Client: The target is the bacterial small ribosomal subunit protein uS17: MERGQRKVRIGTVVSNKMQKTIVVAVEDKFRHPLYGKIVKRTKKYKVHDENNICNVGDVVKIMETRPLSKEKRWRLVEVIKKAE

The starting nanobody, numbered sequentially along its chain, is: QVQLVESGGGLVQPGGSLRLSCAASGFTFSDHWVNWYRQVPGQGLEWVTSIFTGGTTYYADSVKGRFTVSRDNPKSTVSLQMNSLKPEDTGVYYCMAINPDDPRDLHWGQGTQVTVSS

The two are predicted to dock like this:
Amino acid sequence: MERGQRKVRIGTVVSNKMQKTIVVAVEDKFRHPLYGKIVKRTKKYKVHDENNICNVGDVVKIMETRPLSKEKRWRLVEVIKKAE
Amino acid sequence: QVQLVESGGGLVQPGGSLRLSCAASGFTFSDHWVNWYRQVPGQGLEWVTSIFTGGTTYYADSVKGRFTVSRDNPKSTVSLQMNSLKPEDTGVYYCMAINPDDPRDLHWGQGTQVTVSS
């Protein structure tokens, strides 16, 4: 296991309809494997929100974590901007 | 000087359309994604839509299919086309720009009023 593999991302909460789980839309960057240039893509992540504090539209910081379930590998770190 | 300015608001009848604009200056707009929010006095902000720097969009369920967000990075603008407007869409509309690589690089507009009424 490599040190520093915990990724941190910033995104917008686009769904909060599940208990202790929000869906966060994040724009990510990667090097195109064929052409070598940096490409931006948006991904949605299921993110653990232990205390159900997030609302749709919040800007949040999330961190990669050990798998909490098959699909949930991220947790809420901080709400940067509440939609209120 | 950093500015983000909304325009295009007004009074419109139910079923009508408006096009809002969000114009940026004083920062590198192409590095920022944009969220639109709206607020009815005495209530919190409601998220309306997001457009990311690569052009991918997301919409709140309440506006999906009626609103379309787009951006023009060379002109440093985002547009929100609002069709089939309802009285429930009334509020002050704010754009917010945030840099996904630096959350302290976050800017709000001052808002534009949209009123949907007979």

Consultant: Every structure and effect on binding here is a prediction, presumably a reasonable guess, and none has been measured.

Client: The first step is p.Pro103Lys in the nanobody's CDR3, where proline rests against target Ile10 and Ile80. What happens?

Consultant: The modelled interaction hardly changes, so the starting design remains the parent, the best so far on which each step builds. Lysine keeps those contacts and forms a salt bridge with target Glu78, but repulsion from nearby target Lys61 may cancel the gain.

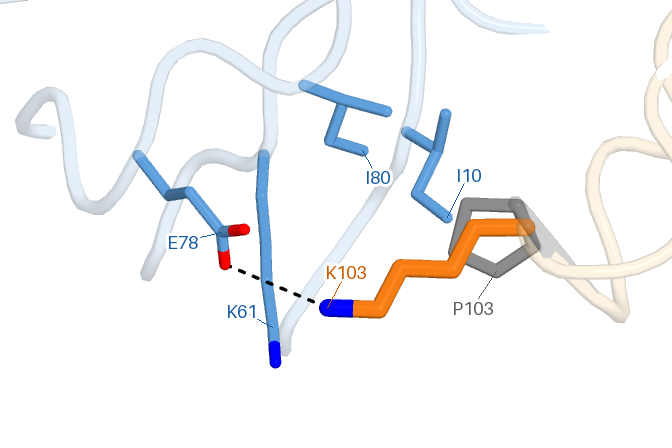
The p.Pro103Lys site with target Ile10, Lys61, Glu78 and Ile80, showing the old side chain in gray, the new in orange and target residues in blue. These views use one predicted model apiece and draw its polar contacts as dashes; the description keeps to bonds found in a majority of the models.

Client: What about p.Ser50Val in CDR2? The serine only grazes target Thr12.

Consultant: The modelled interaction gets stronger, and this becomes the parent. Valine makes no lasting target contact, so the effect is probably indirect. Binder Trp33 shifts from target Thr12 and Val59 to hydrogen-bond with Glu27. Binder Thr56 gains a hydrogen bond to target Thr42, while binder Asn35 loses its bond to target Thr12.

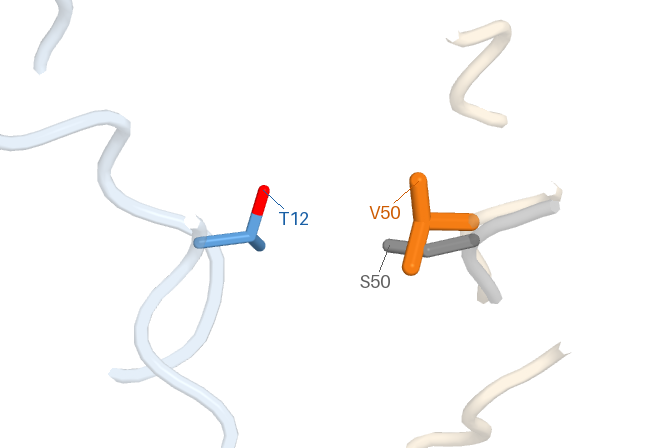
The p.Ser50Val substitution beside target Thr12.

Client: Suppose p.Phe52Met, p.Thr53Asn and p.Leu106Tyr come together. In CDR2, Phe52 lies against target Ala25, Glu27 and Thr42, and Thr53 hydrogen-bonds to target Glu27 and Lys40. In CDR3, Leu106 brushes target Lys81.

Consultant: The modelled interaction gets much weaker, and the parent stays. No reliable binding arrangement emerges, so I cannot describe new contacts or single out a cause.

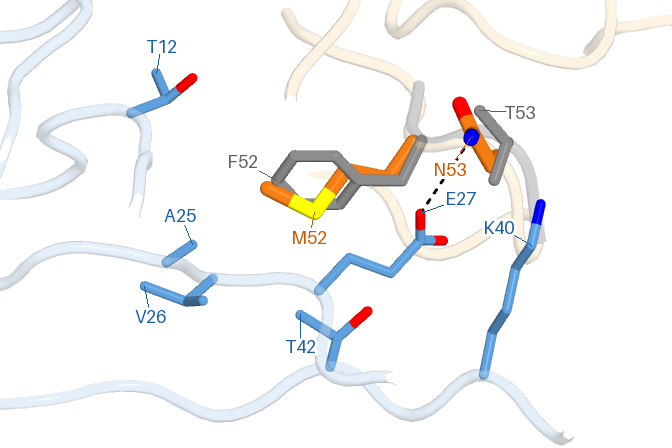
The p.Phe52Met and p.Thr53Asn sites with target Ala25, Glu27, Lys40 and Thr42.

Client: How does p.Tyr58Phe fare? This CDR2 tyrosine sits against target Val14, Ala25, Thr42 and Lys44.

Consultant: It makes the modelled interaction stronger and is carried forward. Phenylalanine keeps the same neighbours, though binder Trp47 loses contact with target Thr12. The ring seems to be what this partly nonpolar patch needs, and removing the hydroxyl may spare the cost of taking a polar group out of water.

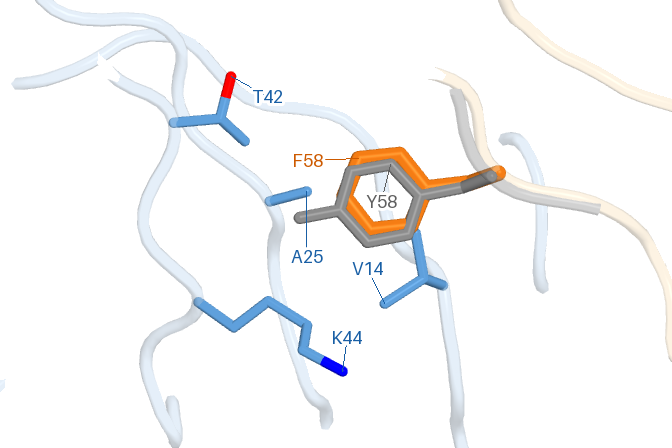
The p.Tyr58Phe substitution among target Val14, Ala25, Thr42 and Lys44.

Client: Take p.Gly54Asp, p.Phe58Tyr and p.Pro103Asp. The Gly54 backbone in CDR2 hydrogen-bonds to target Glu27, Phe58 covers the patch just described, and Pro103 touches target Ile80.

Consultant: Together they make the modelled interaction weaker and are dropped. Asp54 hydrogen-bonds to target Thr42, but gives up the backbone bond and brings negative charge close to Glu27. Asp103 pairs with target Lys61 while approaching the like-charged Glu78. Tyr58 loses contact with target Thr42 and undoes the previous gain. Any of these could contribute.

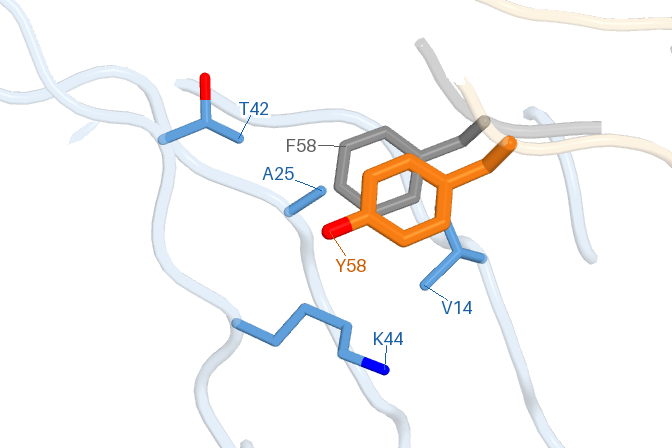
The p.Phe58Tyr substitution with target Val14, Ala25, Thr42 and Lys44.

Client: In CDR1, Trp33 covers target Ile10, Gly11 and Glu27, and hydrogen-bonds to that glutamate. What does p.Trp33Leu do?

Consultant: The modelled interaction holds about level, leaving the parent in place. Leucine merely skims target Thr12. However, binder Asn35 regains its hydrogen bond to that threonine, and binder Trp47 settles against target Thr12 and Val14, which may compensate for the missing ring.

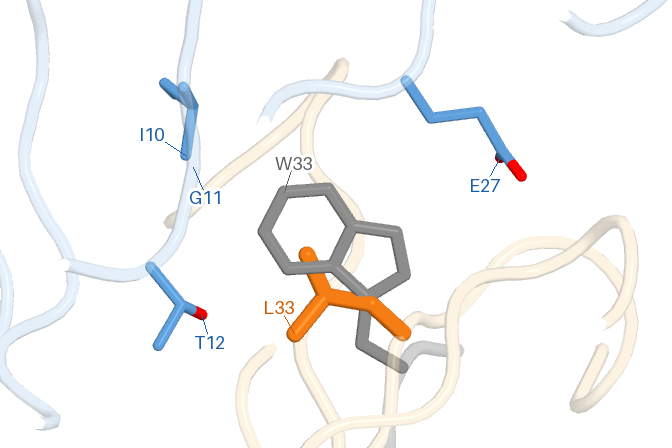
The p.Trp33Leu site with target Ile10, Gly11, Thr12 and Glu27.

Client: And p.Phe52Arg with p.Pro100Leu and p.Pro103Ile? Phe52 meets target Ala25, Glu27 and Thr42, while the CDR3 prolines lie by target Ile10, lightly, and Ile80, respectively.

Consultant: This set is not kept, as the modelled interaction gets far weaker. The nanobody's placement is too uncertain to read contacts from. Arginine may suit the ring's site poorly, but replacing the prolines could also loosen CDR3.

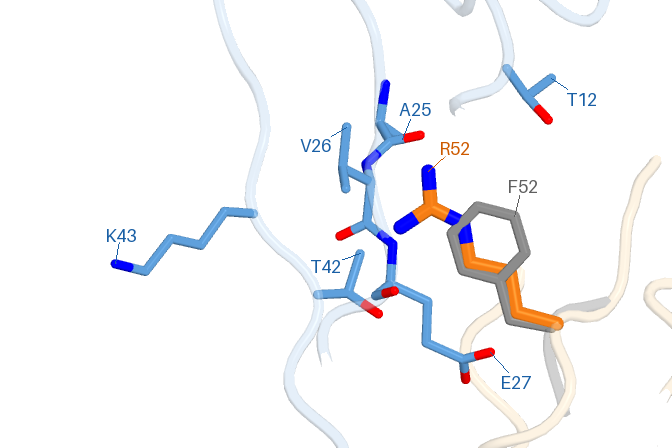
The p.Phe52Arg variant laid onto the parent's pose, with target Ala25, Glu27, Thr42 and Lys43.

Client: What if p.Phe52Leu alone replaces the ring that spans target Ala25, Glu27 and Thr42?

Consultant: The modelled interaction weakens, so phenylalanine stays. Leucine still reaches target Glu27 and Thr42 but not Ala25. Being hydrophobic is apparently not enough, and the breadth of a flat ring probably matters on this strand surface.

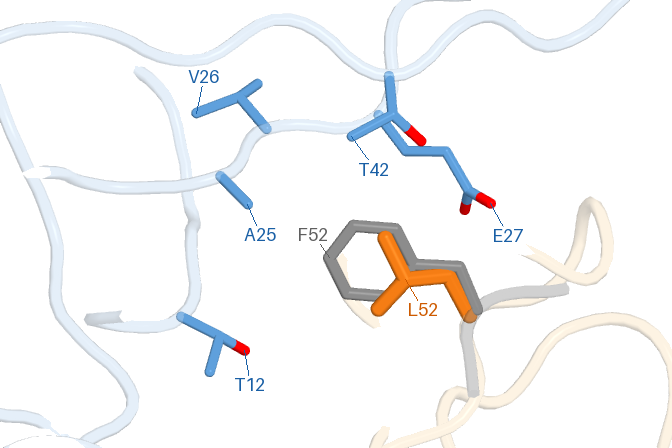
The p.Phe52Leu substitution near target Ala25, Val26, Glu27 and Thr42.

Client: Consider p.Thr53Tyr. The threonine's side chain hydrogen-bonds to target Glu27 and Lys40, and its backbone also bonds to Glu27.

Consultant: The result is a weaker modelled interaction, and the parent stands. Tyrosine keeps the backbone bond and leans against target Glu27, Lys29 and Lys40, but the side-chain hydrogen bonds vanish. A hydroxyl close to the backbone seems to serve these charged residues better than one at the end of a ring.

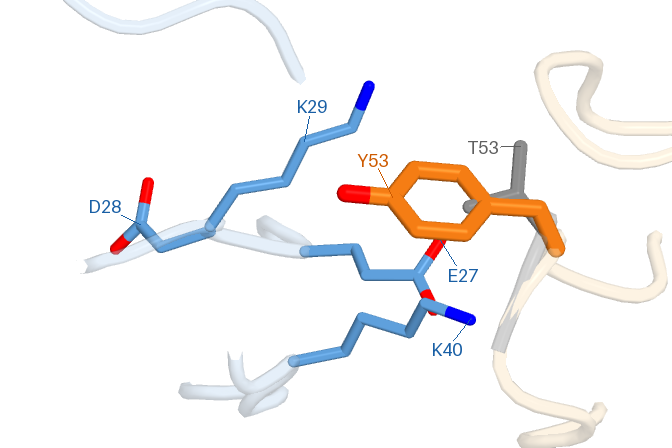
The p.Thr53Tyr site with target Glu27, Asp28, Lys29 and Lys40.

Client: What comes of p.Gly54Ser, p.Pro100Arg and p.Leu106Phe? Gly54 has its backbone bond to target Glu27, Pro100 grazes target Ile10, and Leu106 has no stable partner.

Consultant: The modelled interaction becomes much weaker, and none is retained. Ser54 adds a hydrogen bond to target Glu27, Arg100 forms a salt bridge with it, and Phe106 meets target Lys81. Yet Arg100 also crowds the positive target Lys29, and binder Thr56 loses its bond to target Thr42. These costs may contribute, though the contacts do not fully explain so large a drop.

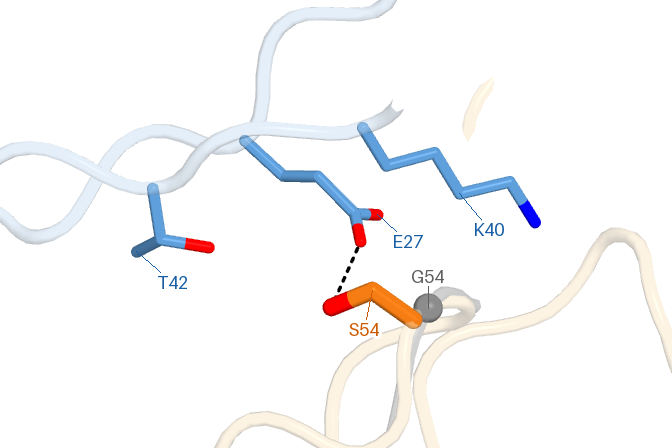
The p.Gly54Ser substitution with target Glu27, Lys40 and Thr42.

Client: How about p.Phe52Pro, again at the ring lying over target Ala25, Glu27 and Thr42?

Consultant: With proline the modelled interaction gets weaker, so the parent is unchanged. Of those partners only Thr42 remains. Binder Trp33 moves toward target Ala25 and Val26, while binder Thr53 and Thr56 lose hydrogen bonds to target Lys40 and Thr42. Proline probably covers too little surface and may also distort CDR2.

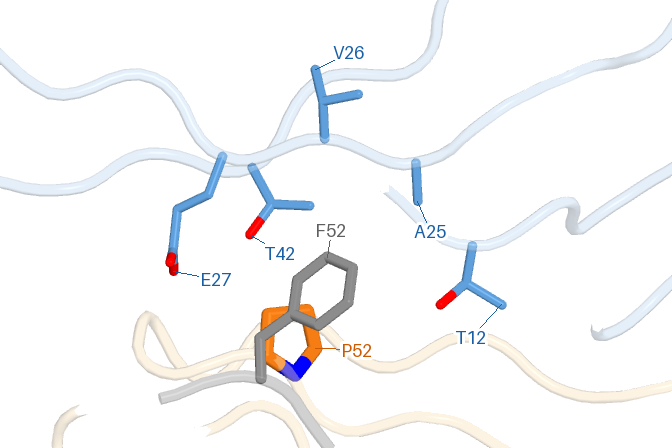
The p.Phe52Pro site with target Ala25, Val26, Glu27 and Thr42.

Client: Pro100 has only a glancing contact with target Ile10. What follows from p.Pro100Phe?

Consultant: There is no appreciable change in the modelled interaction, and proline is kept. The new ring lies along target Glu27, Asp28 and Lys29, while binder Trp33 loses its hold on Glu27. One contact appears to be traded for another.

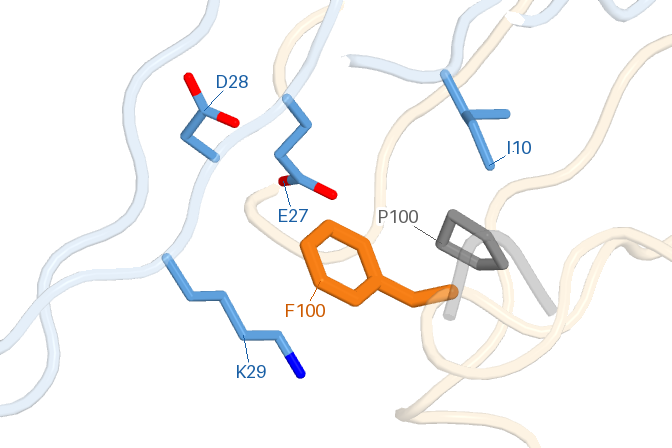
The p.Pro100Phe substitution with target Ile10, Glu27, Asp28 and Lys29.

Client: This step joins p.Gly54Ile, p.Thr56Asn and p.Pro103Phe. Gly54 bonds to target Glu27, CDR2's Thr56 touches and hydrogen-bonds to target Thr42, and Pro103 meets target Ile80.

Consultant: The modelled interaction comes out weaker, so the set is discarded. All those contacts survive, and Ile54 adds one with target Lys40, so the contacts offer no explanation. Branched isoleucine might strain a turn that suits glycine, but that substitution is not isolated.

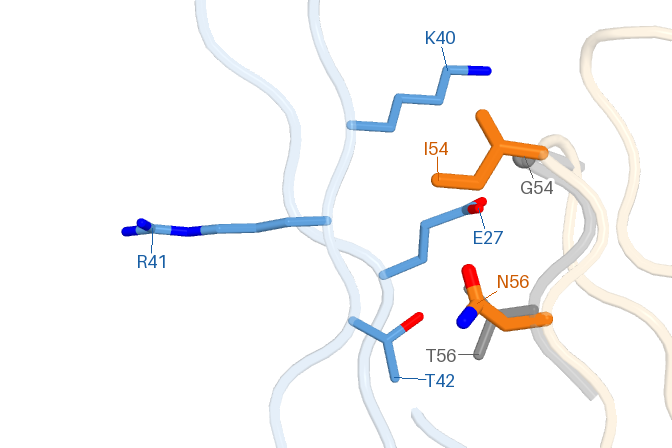
The p.Gly54Ile and p.Thr56Asn sites with target Glu27, Lys40, Arg41 and Thr42.

Client: What about p.Trp33Leu, p.Thr53Ser and p.Thr56Gly together? Trp33 covers target Ile10, Gly11 and Glu27, Thr53 bonds to target Glu27 and Lys40, and Thr56 bonds to target Thr42.

Consultant: The modelled interaction gets stronger, giving a new parent. Ser53 preserves the threonine's hydrogen bonds, while Leu33 and Gly56 touch the target only lightly. Binder Asn35 now nestles against target Thr12 and hydrogen-bonds to it, and binder Tyr37 rests against target Gly57. Smaller side chains may let these neighbours seat better. Leu33 alone made little difference, so the gain presumably involves the CDR2 changes, which cannot be credited separately.

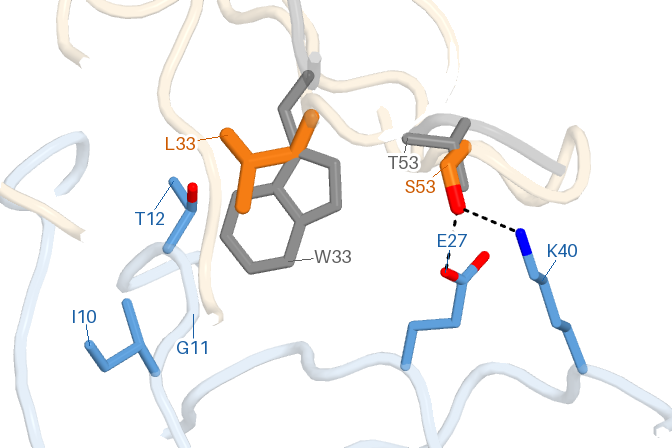
The p.Trp33Leu and p.Thr53Ser sites with target Ile10, Gly11, Thr12, Glu27 and Lys40.

Client: Take p.Asn35Val, p.Pro100Glu and p.Asp101Gln. Asn35 in CDR1 bonds to target Thr12, Pro100 now rests on target Ile10, and Asp101 in CDR3 forms a salt bridge with target Lys29.

Consultant: A far weaker modelled interaction rules this set out. Val35 cannot make the side-chain hydrogen bond and just brushes target Val59. Glu100 puts negative charge near target Glu27, Gln101 finds no lasting partner, and binder Asp61 loses its salt bridge to target Lys17. Lost polar contacts and repulsion plausibly add up.

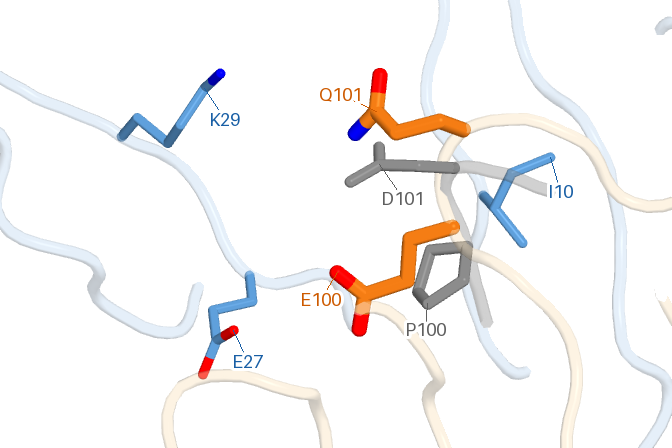
The p.Pro100Glu and p.Asp101Gln sites with target Ile10, Glu27 and Lys29.

Client: Does p.Leu33Met matter? The leucine only skims target Gly11 and Thr12.

Consultant: The modelled interaction stays much the same, and leucine remains. Methionine makes fuller contact with target Gly11 and reaches Val59 without evident benefit, suggesting that this position tolerates varied hydrophobic side chains.

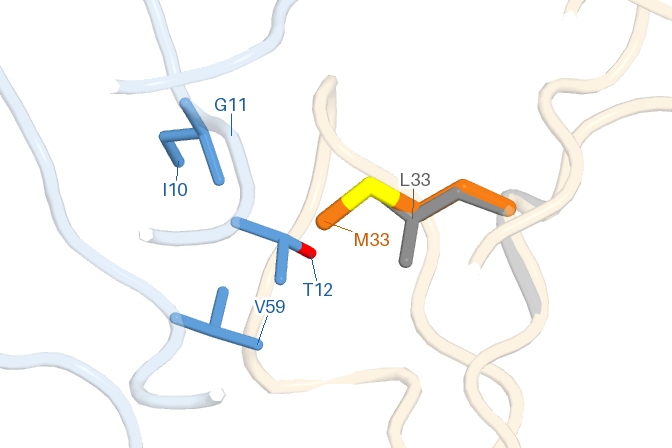
The p.Leu33Met substitution with target Ile10, Gly11, Thr12 and Val59.

Client: What happens with p.Asn35Arg, p.Gly54Trp and p.Pro103Ala? Asn35 bonds to target Thr12, Gly54 bonds to target Glu27, and Pro103 touches target Ile10 and Ile80.

Consultant: They make the modelled interaction much weaker, and the parent holds. The prediction settles on no trustworthy complex. Bulky residues at 35 and 54 could obstruct a close fit, but that is conjecture.

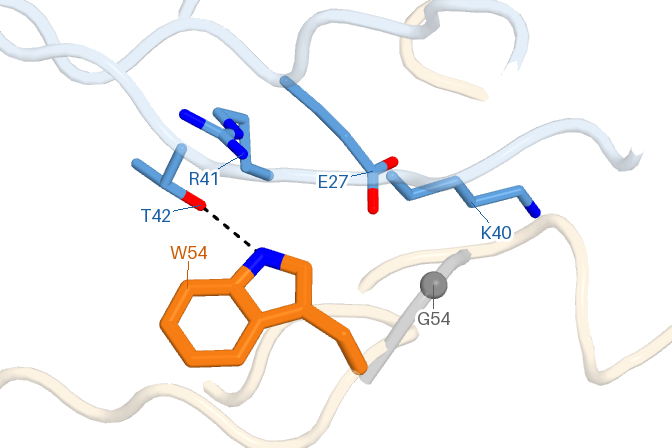
The p.Gly54Trp site with target Glu27, Lys40, Arg41 and Thr42.

Client: And p.Asp101Glu, which lengthens the side chain paired with target Lys29?

Consultant: It leaves the modelled interaction essentially unchanged and is not adopted. Glutamate keeps the charge but makes no consistent target contact, so that salt bridge seems to contribute little.

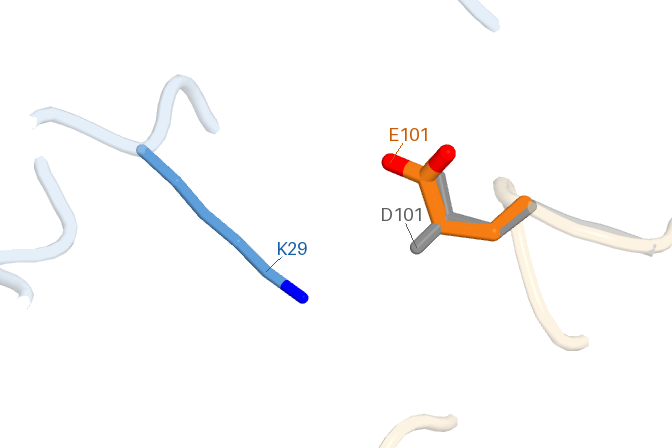
The p.Asp101Glu substitution near target Lys29.

Client: What does p.Phe52Ser do? In this parent the ring contacts target Ala25, Val26, Glu27 and Thr42.

Consultant: The modelled interaction gets far weaker, so phenylalanine is retained. Serine stays by target Glu27 and hydrogen-bonds to Thr42, but loses Ala25 and Val26. Binder Asp31 also gains a salt bridge to target Lys40. As the leucine and proline results suggest, broad coverage probably matters here, and new polar contacts do not make up for it.

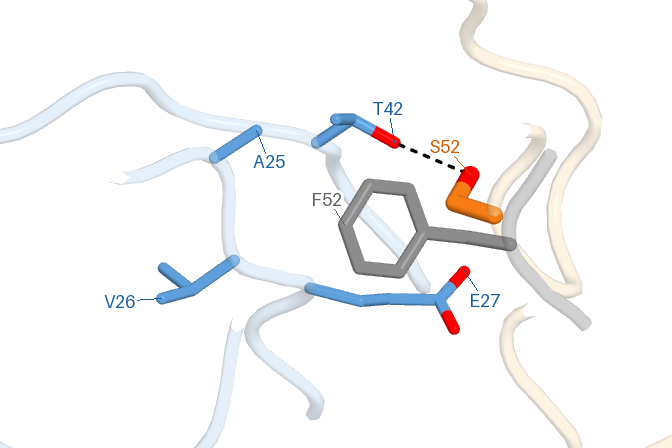
The p.Phe52Ser site with target Ala25, Val26, Glu27 and Thr42.

Client: Which design is best overall?

Consultant: The one carrying p.Trp33Leu, p.Ser50Val, p.Thr53Ser, p.Thr56Gly and p.Tyr58Phe. Its modelled interaction is far stronger than the starting design's, and its interface is predicted with confidence.

Its sequence is: QVQLVESGGGLVQPGGSLRLSCAASGFTFSDHLVNWYRQVPGQGLEWVTVIFSGGGTFYADSVKGRFTVSRDNPKSTVSLQMNSLKPEDTGVYYCMAINPDDPRDLHWGQGTQVTVSS

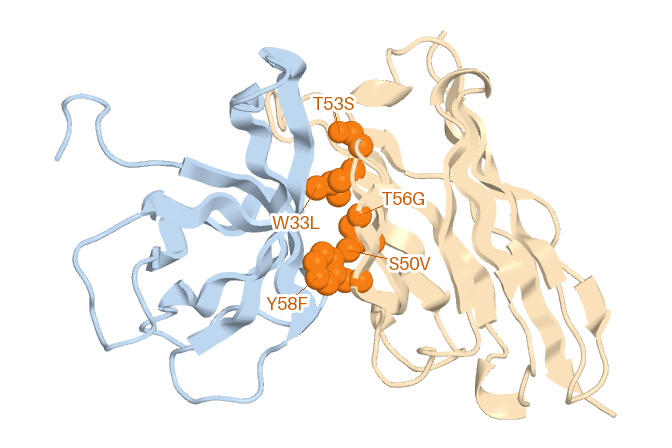
The whole final complex, with the target pale blue, the binder pale orange and side chains that differ from the start as orange spheres.

Client: What does this target want from a binder?

Consultant: The predictions favor aromatic rings against its strands: binder Phe52 across target Ala25 to Glu27 and Thr42, and Phe58, without a hydroxyl, against target Ala25, Thr42 and Lys44. They favor a short hydroxyl side chain at binder position 53 for target Glu27 and Lys40. Glycine at 54 and asparagine at 35, facing target Glu27 and Thr12, also look worth keeping, although they were only replaced in combinations. Valine suits binder position 50, and positions 33 and 56 need little bulk.

The framework supplies contacts whose importance is untested: Trp47 with target Val14 and Val56, Tyr37 with target Gly57 and Ala83, Leu45 with target Ala83 and Glu84, Asp61 with target Lys17, and Trp108 with target Lys81. CDR3 covers target Ile10 and Ile80 and tolerates the single substitutions tried at 100, 101 and 103.

The predictions argue against shrinking Phe52 or putting a large ring at 53. More tentatively, they discourage adding charge beside target Glu27 and Lys29, or Lys61 and Glu78, where attracting one residue can mean repelling its neighbour.